# Shaping a nanobody against the thioesterase FadM

A tryptophan sits among glutamates on a helix of the long-chain acyl-CoA thioesterase FadM, offering a binder a broad aromatic ring in acidic surroundings. Nearby lie a nonpolar patch of leucine, proline and methionine, and a loop leading into a strand. This surface was the target for a series of nanobody variants. Binding was never measured; every structure and outcome here is a computed prediction.

Target sequence: MPFRTEIKVRGYHLDLYGHVNNARYLEFLEEARWGMMESHGDLPWFMQQRYALVVSRIDINYRRPATMGDVIVVETEMARLEERACIVAQRIVRADNGKVVAEAEVTIAVVHPQTPGALAMTGEIADRFNALAQAAQA

Starting nanobody: QLQLVESGGGLVQAGGSLRLSCTASGSSKGLGWFRQGPGKEREFVAYISSSSGKTYYADSVKGRFTISRDNAKNTLYLQMNSLKSEDTAVYYCAADVNGNFLFGVWGKGTRVTVSS

The two are predicted to dock like this:
Amino acid sequence: MPFRTEIKVRGYHLDLYGHVNNARYLEFLEEARWGMMESHGDLPWFMQQRYALVVSRIDINYRRPATMGDVIVVETEMARLEERACIVAQRIVRADNGKVVAEAEVTIAVVHPQTPGALAMTGEIADRFNALAQAAQA
Amino acid sequence: QLQLVESGGGLVQAGGSLRLSCTASGSSKGLGWFRQGPGKEREFVAYISSSSGKTYYADSVKGRFTISRDNAKNTLYLQMNSLKSEDTAVYYCAADVNGNFLFGVWGKGTRVTVSS
Repeated sequence: MPFRTEIKVRGYHLDLYGHVNNARYLEFLEEARWGMMESHGDLPWFMQQRYALVVSRIDINYRRPATMGDVIVVETEMARLEERACIVAQRIVRADNGKVVAEAEVTIAVVHPQTPGALAMTGEIADRFNALAQAAQA
Repeated sequence: QLQLVESGGGLVQAGGSLRLSCTASGSSKGLGWFRQGPGKEREFVAYISSSSGKTYYADSVKGRFTISRDNAKNTLYLQMNSLKSEDTAVYYCAADVNGNFLFGVWGKGTRVTVSS
């Protein structure tokens, strides 16, 4: 089952039209990814290795607006590993009826301050992300 | 331009306690402590997120060390209890400026020596 993060929409999330601002959805996605990492991602290991997690791409589709007082759920799961990135699939749904508000794929690279470019998704790095995928299926 | 200055290091007997401080001259998404023992690689000790206040510890210090922050003084603390000789190291304060664990700003360190 995907990792789930519940968010209550507040007035400060809204744009001038009374709907959640498009950039706020990116913040909700980020909060959910950190929730997943905090629960299953072995963050102390990444800190020990001095591995940083960097978003390089977000591909998002906005399906339905959300407005003040709505409760939305961000569903987060590992979609796949690529040579130098992991792809995280995220979906935002209404808690009351399950209808989709937004869907995204987020590309995450692992970097180290002493190595140019993204690190290969192999070895212990891949093990951590594969463990996230397995936790979602348990 | 963020600067970090550590203090509070010194000589302490095994089983004793010591509190390190780190004063920051700016903001960051999180602050942490690292240490480097003689002949060893620098290792992670503890981290605190500025936004959530959530704390993380290396296994070797869990239950003995406590990281905390005084937002009014912009000061990070590391309370070290039940010190062991293996805790002997230079302790560095580090800032995670963007919240992605790229610790790009470091203090000069403060030395802790634990005698047996």

Residues are numbered sequentially along each chain, without an antibody scheme. At the start, the binder's Phe44 and Tyr47 met target Met47, while its Lys54 formed a salt bridge with target Glu38. In CDR3, the third binding loop, Phe101 lay against target Trp34, and Asn100 made a backbone hydrogen bond with target Leu53.

All swaps were in the binder. Each variant was built on, and compared with, the best design so far, called the template.

## Tyrosine in place of Lys29, leucine in place of Phe103

This variant ranked lower than the start. Neither Lys29 in CDR1 nor Phe103 in CDR3 had held a lasting contact with FadM, and the variant could not be placed reliably, so the contacts leave the loss unexplained.

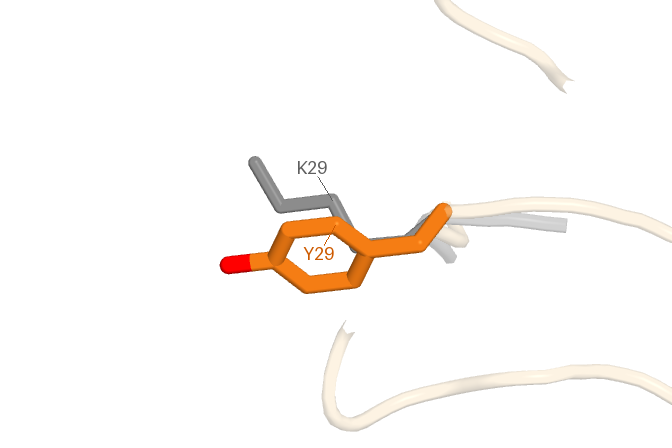
Tyrosine in place of Lys29, with no target residue near enough to draw; close-ups show old side chains gray, new ones orange and target residues blue. Only one of the repeated predictions is pictured each time, with dashes for its possible hydrogen bonds; the text counts only contacts that most of the models share.

## Valine in place of Tyr47, methionine in place of Phe101

Predicted affinity decreased, and the start remained the template. Both rings had rested on target Met47, with Phe101 also reaching target Trp34 and Leu43. No trustworthy complex emerged. A short valine and a flexible methionine may cover this nonpolar surface less well, though their effects cannot be separated.

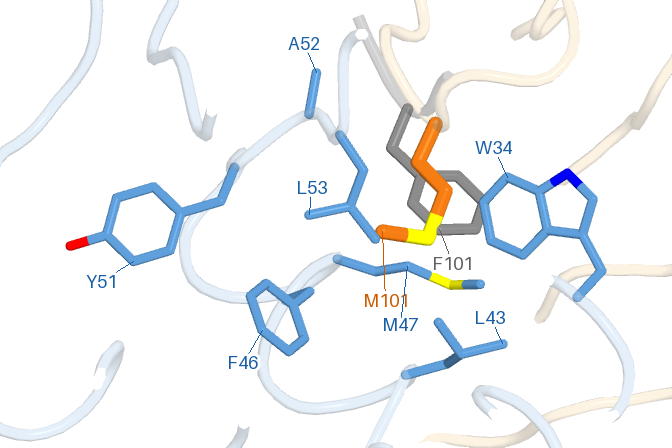
Methionine in place of Phe101, among target residues including Trp34, Leu43 and Met47.

## Arginine in place of Ser51, aspartate in place of Gly104

The calculation favored this pair, which became the template. In CDR2, Ser51 had lacked a steady partner, whereas arginine formed salt bridges with target Glu31 and Glu38 and lay against Trp34. A long, positively charged side chain suits a ring flanked by acids. Binder Lys54 also gained a hydrogen bond to the backbone of target Glu38. Position 104 engaged nothing consistently before or after, making arginine the likelier contributor, although it was not tested alone.

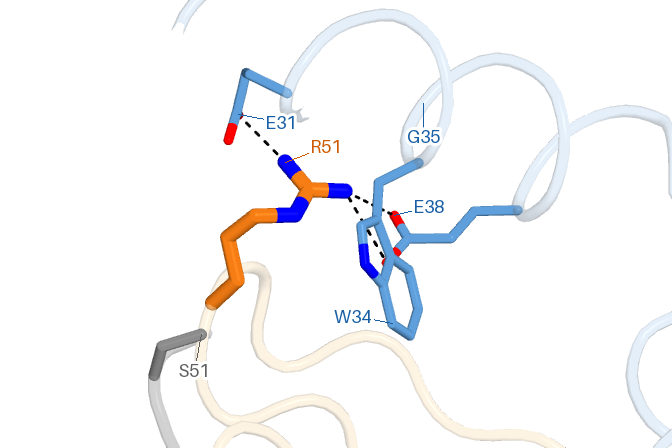
Arginine in place of Ser51, with target Glu31, Trp34, Gly35 and Glu38.

## Valine in place of Tyr56, proline in place of Gly99

Predicted affinity increased, and both swaps were carried forward. Tyr56, flanking CDR2, had touched target Glu38, Leu43 and Pro44. Valine met Leu43, Pro44 and Met47, a wholly nonpolar set that matches its chemistry. In CDR3, proline gave up the backbone hydrogen bond from Gly99 to target Trp34.

The binder also shifted. Its Arg51 left target Glu31 and Trp34 for Glu30, its Lys54 paired with target Glu31, and its Arg42 gained a backbone hydrogen bond to target Gln48. The benefit could come from either swap or from the rearrangement as a whole.

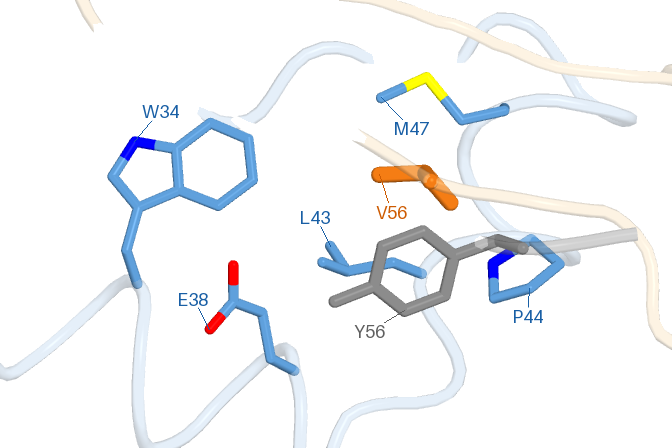
Valine in place of Tyr56, with target Trp34, Glu38, Leu43, Pro44 and Met47.

## Tyrosine in place of Lys29, leucine in place of Phe103, on the updated template

The pair was disfavored here too and was dropped. By now binder Phe103 leaned on target Met47 and made a backbone hydrogen bond to target Arg50. Leucine preserved the bond but lost the packing, a plausible cost given that position 29 still found no partner.

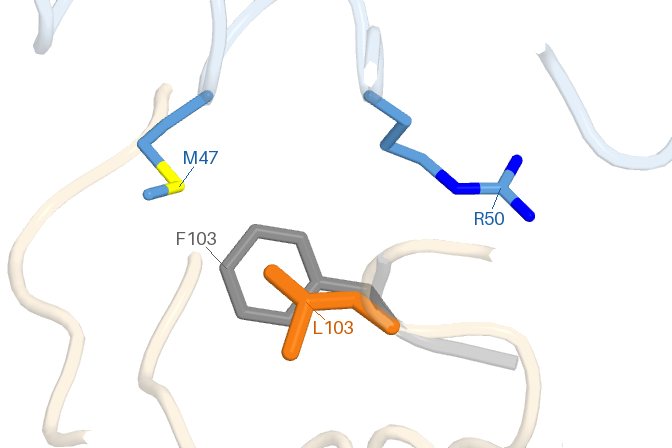
Leucine in place of Phe103, with target Met47 and Arg50.

## Glycine in place of Asn98, serine in place of Asn100, leucine in place of Phe103

This CDR3 variant ranked far lower. Position 98 had no stable contact and position 100 only grazed FadM, before and after. Leu103 merely brushed target Met47, and the backbone bonds from binder positions 102 and 103 to target Arg50 disappeared. Glycine's flexibility and the smaller side chains may together have loosened the loop.

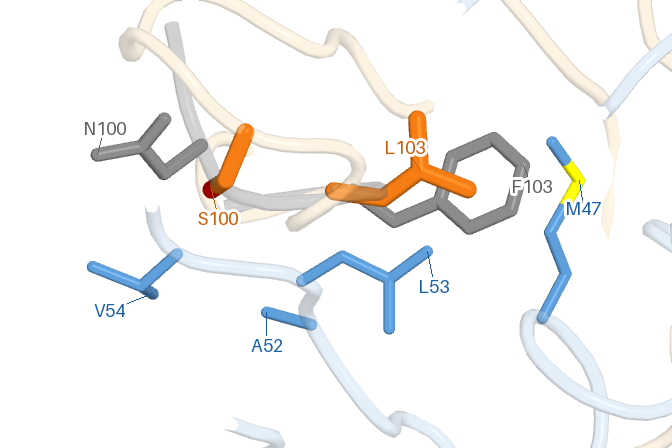
Serine in place of Asn100 and leucine in place of Phe103 near target Met47, Ala52, Leu53 and Val54, with the old binder overlaid on the new pose.

## Tyrosine in place of Val56, tyrosine in place of Phe101, leucine in place of Phe103

Predicted affinity fell sharply. In the template, Val56 and Phe103 shared target Met47, while Phe101 rested on target His112 and Pro113. Altering all three may have disturbed too much packing at once, but the modelled complex was too uncertain to show how.

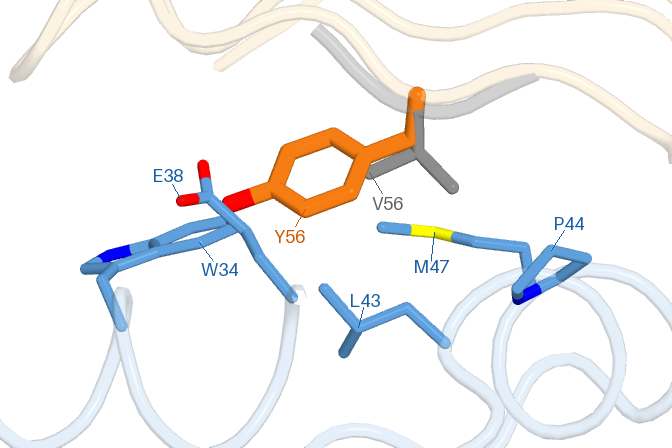
Tyrosine in place of Val56, overlaid on the earlier pose near target Glu38, Leu43, Pro44 and Met47.

## Tyrosine in place of Lys54, valine in place of Leu102

These swaps were predicted to be harmful. Lys54 had paired with target Glu31 and lain along Trp34, whereas the uncharged tyrosine only leaned on target Glu38. Leu102 had spanned target Met47, Arg50, Tyr51 and Ala52, but the shorter valine kept just Arg50 and Ala52. Lost charge, lost reach or both could be responsible.

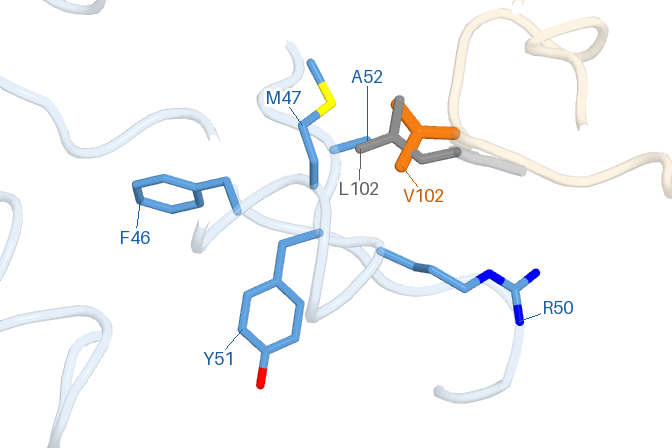
Valine in place of Leu102, with target Phe46, Met47, Arg50, Tyr51 and Ala52.

## Tyrosine in place of Val56, leucine in place of Phe103

The calculation strongly disfavored this combination. Tyrosine hydrogen-bonded to the backbone of target Glu38 but no longer met Met47, and leucine lacked the backbone bond to target Arg50. As the binder moved, its salt bridges from Arg51 to target Glu30 and from Lys54 to target Glu31 broke. The new hydrogen bond apparently did not repay those losses.

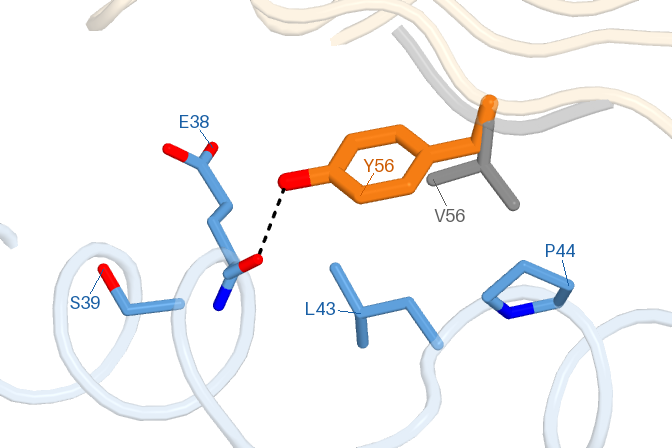
Tyrosine in place of Val56 near target Glu38, Ser39, Leu43 and Pro44, with the old binder overlaid on the new pose.

## Tyrosine in place of Val56, serine in place of Asn100, leucine in place of Phe103

Again the variant ranked far below the template. In a shifted pose, tyrosine bonded to the backbone of target Glu38 but kept only Pro44 of the nonpolar patch. Serine, like the asparagine before it, just skimmed FadM. Binder position 103 lost its bond to target Arg50, and Lys54 left target Glu31 and Trp34, echoing the previous variant.

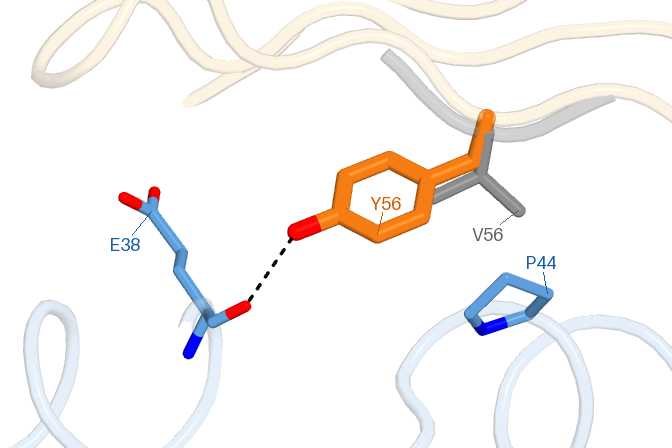
Tyrosine in place of Val56 near target Glu38 and Pro44, with the old binder overlaid on the new pose.

## Leucine in place of Phe101, asparagine in place of Asp104

A decrease in predicted affinity followed. Position 101 moved from target His112 and Pro113 to Trp34 and Met47, while neutral asparagine lost the aspartate's faint contact with target Arg50. The repositioned binder also gave up the bond from Arg42 to target Gln48 and salt bridges to target Glu30 and Glu31, perhaps outweighing its new contacts.

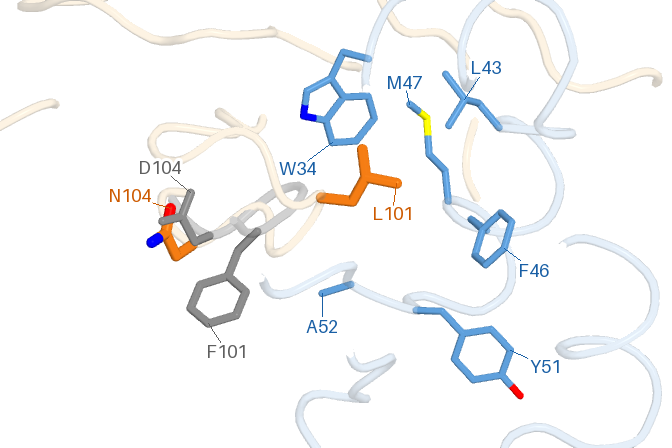
Leucine in place of Phe101 and asparagine in place of Asp104 near target Trp34, Leu43 and Met47, with the old binder overlaid on the new pose.

## Glutamate in place of Leu102, tyrosine in place of Phe103

This pair was predicted to be very harmful, and it gave no dependable pose. Both original residues had touched target Met47 and bonded through the backbone to Arg50. An acid might seem a good partner for that arginine, but Leu102 lay in largely nonpolar company, where burying a charge is probably costly.

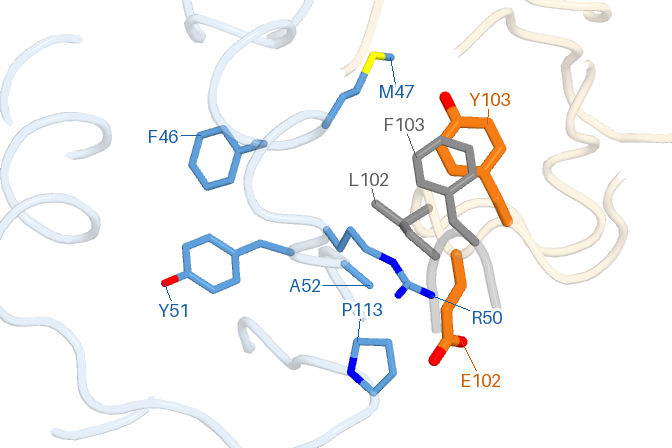
Glutamate in place of Leu102 and tyrosine in place of Phe103, near target Met47, Arg50, Tyr51 and Ala52.

## Serine in place of Lys54, leucine in place of Phe103

Predicted affinity dropped steeply. Leucine retained the phenylalanine's contacts with target Met47 and Arg50, which casts suspicion on the serine. Short and neutral, it touched target Glu38 but could not replace the lysine's salt bridge to Glu31. The binder shifted, pulling its Val56 off target Met47 and its Phe101 off target His112 and Pro113.

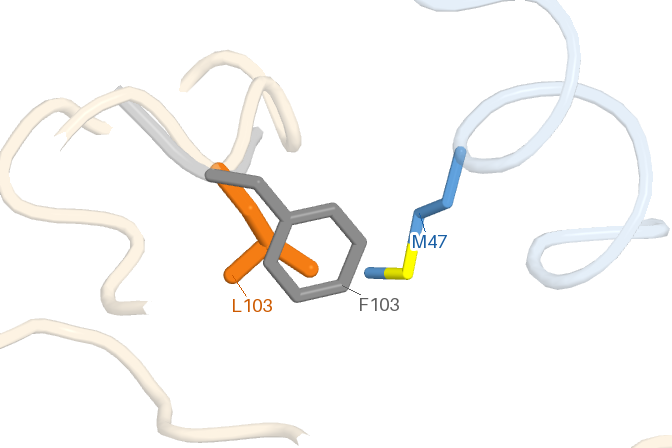
Leucine in place of Phe103 beside target Met47, with the old binder overlaid on the new pose.

## Aspartate in place of Leu102, tyrosine in place of Phe103

The variant ranked much lower, with no reliable placement on FadM. Aspartate, like glutamate, would put charge where leucine had covered target Met47, Tyr51 and Ala52. Both acids came with tyrosine at binder position 103, however, so its added hydroxyl may share the blame.

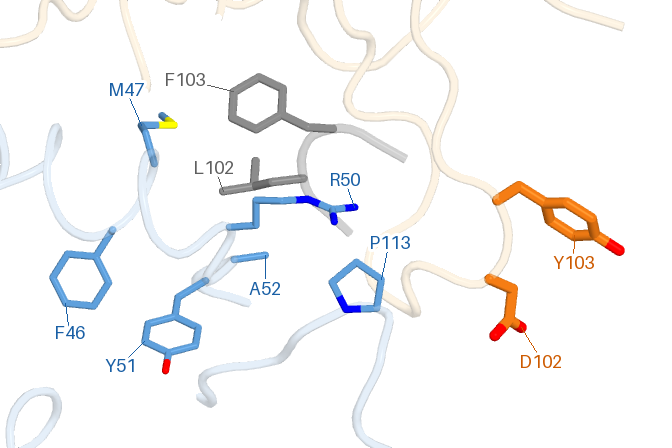
Aspartate in place of Leu102 and tyrosine in place of Phe103, overlaid on the earlier pose near target Met47, Arg50, Tyr51 and Ala52.

## Asparagine in place of Val56, methionine in place of Phe103

The calculation disfavored these swaps. Polar asparagine kept target Pro44 but lost Leu43 and Met47, consistent with that patch preferring a nonpolar partner. Methionine still met target Met47, without the backbone bond to Arg50. The pose changed too, taking binder Lys54 away from target Glu31 and Trp34.

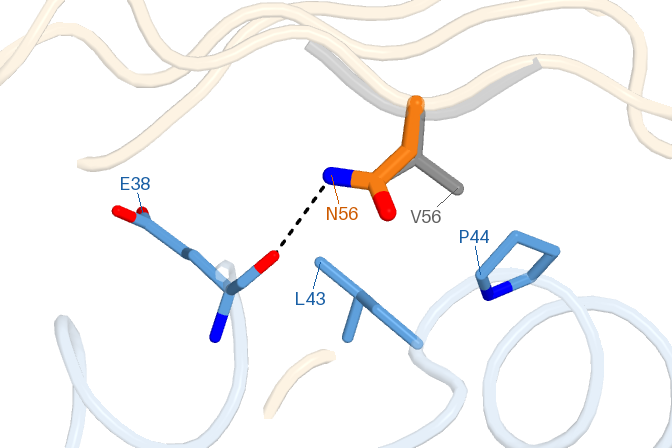
Asparagine in place of Val56 near target Glu38, Leu43 and Pro44, with the old binder overlaid on the new pose.

## Leucine in place of Tyr47, tyrosine in place of Leu102

A large loss of predicted affinity left the template unchanged. Both original side chains had pressed against target Met47. Removing a ring at one position may have left a gap while adding one at the other caused crowding, but no convincing complex was obtained to check this.

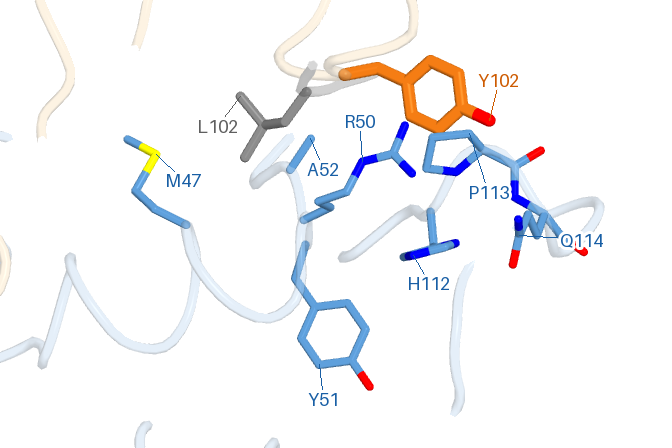
Tyrosine in place of Leu102, overlaid on the earlier pose near target Met47, Arg50, Tyr51, Ala52 and Pro113.

## Tyrosine in place of Lys29, glycine in place of Pro99, leucine in place of Phe103

Together these swaps were predicted to be helpful, and all entered the template. Tyr29 now rested on target Trp34, which Gly99 also brushed; neither predecessor had held a steady contact. Leu103 kept target Met47 without the bond to Arg50. In the shifted pose, binder Phe34 reached target Met47, and binder Ser49 and Ser52 hydrogen-bonded to target Glu38. In exchange, binder Lys54 left target Glu31 and Trp34, and Val56 left target Leu43.

The other two swaps had ranked lower on this same template while Pro99 remained, so glycine made the difference, perhaps by freeing the CDR3 backbone. Yet they had also ranked lower on the start, which already had Gly99, so the benefit seems to depend on the rest of the binder.

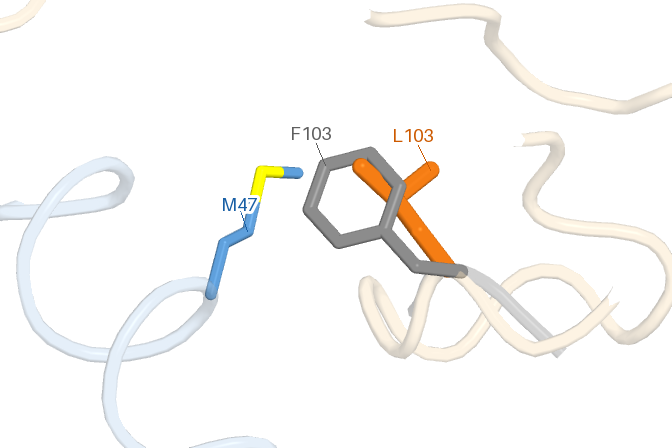
Leucine in place of Phe103 beside target Met47, with the old binder overlaid on the new pose.

## Leucine in place of Phe101, valine in place of Leu102

This variant ranked far below the new template and was not kept. Phe101 had been nestled among target Trp34, Met37, Glu38, Leu43, Met47 and Leu53. Leucine picked up target Phe46 but lost Met37, Glu38 and Met47. Valine fell short of target Pro113, and binder Leu103 slipped off target Met47. Shrinking both neighbours probably left the site underfilled.

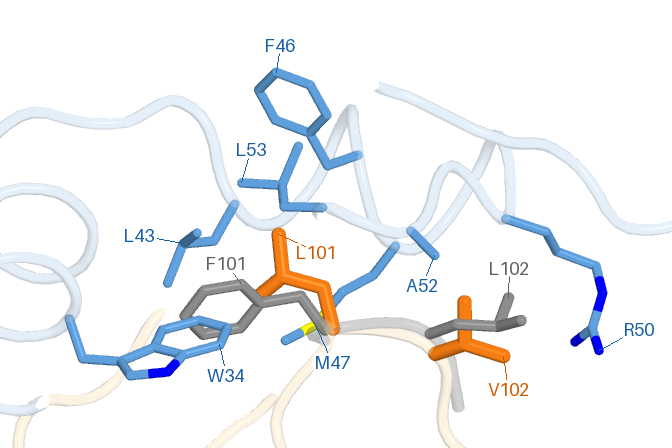
Leucine in place of Phe101 and valine in place of Leu102, near target Trp34, Leu43, Met47, Arg50 and Ala52.

## The resulting design

The best design ranked far above the start. It carried tyrosine in place of Lys29, arginine in place of Ser51, valine in place of Tyr56, leucine in place of Phe103 and aspartate in place of Gly104, and its interface was predicted with confidence.

Final nanobody: QLQLVESGGGLVQAGGSLRLSCTASGSSYGLGWFRQGPGKEREFVAYISSRSGKTVYADSVKGRFTISRDNAKNTLYLQMNSLKSEDTAVYYCAADVNGNFLLDVWGKGTRVTVSS

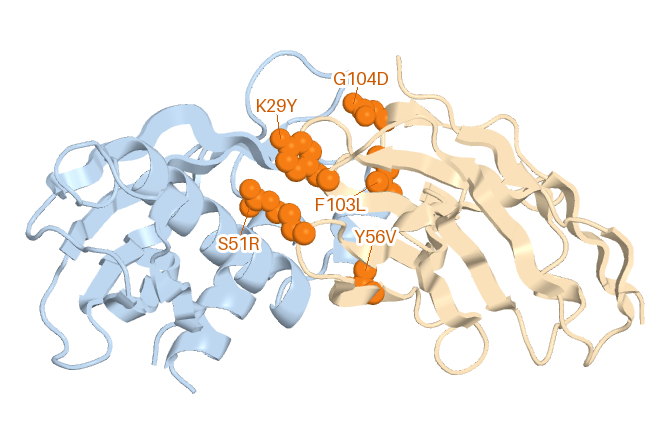
The final complex, with FadM pale blue, the binder pale orange and side chains that differ from the start as orange spheres.

## What FadM wants from a binder

The predictions favor nonpolar cover around target Met47, supplied by binder Phe34, Phe44, Tyr47 and Leu103. They favor a phenylalanine at binder position 101, reaching between target Trp34 and Met47, and a leucine at 102 against target Arg50 and Ala52. Next to these, binder Asn100 pairs its backbone with target Leu53, while a small nonpolar residue at binder position 56 suits target Pro44.

Along the acidic helix, the favored arrangement puts binder Tyr29 and Arg51 against target Trp34, and binder Ser49, Ser52 and Lys54 around target Glu38. Particular salt bridges came and went, so the long basic side chains may matter for their reach as well as their charge.

The calculation disfavored variants that replaced binder Tyr47, Lys54 or Phe101, put tyrosine or asparagine in place of Val56, or made position 102 acidic, shorter or aromatic. Leucine at 103 was favored in only one combination. Because the swaps came in groups and often moved the whole binder, each preference is best rechecked in the design that will carry it.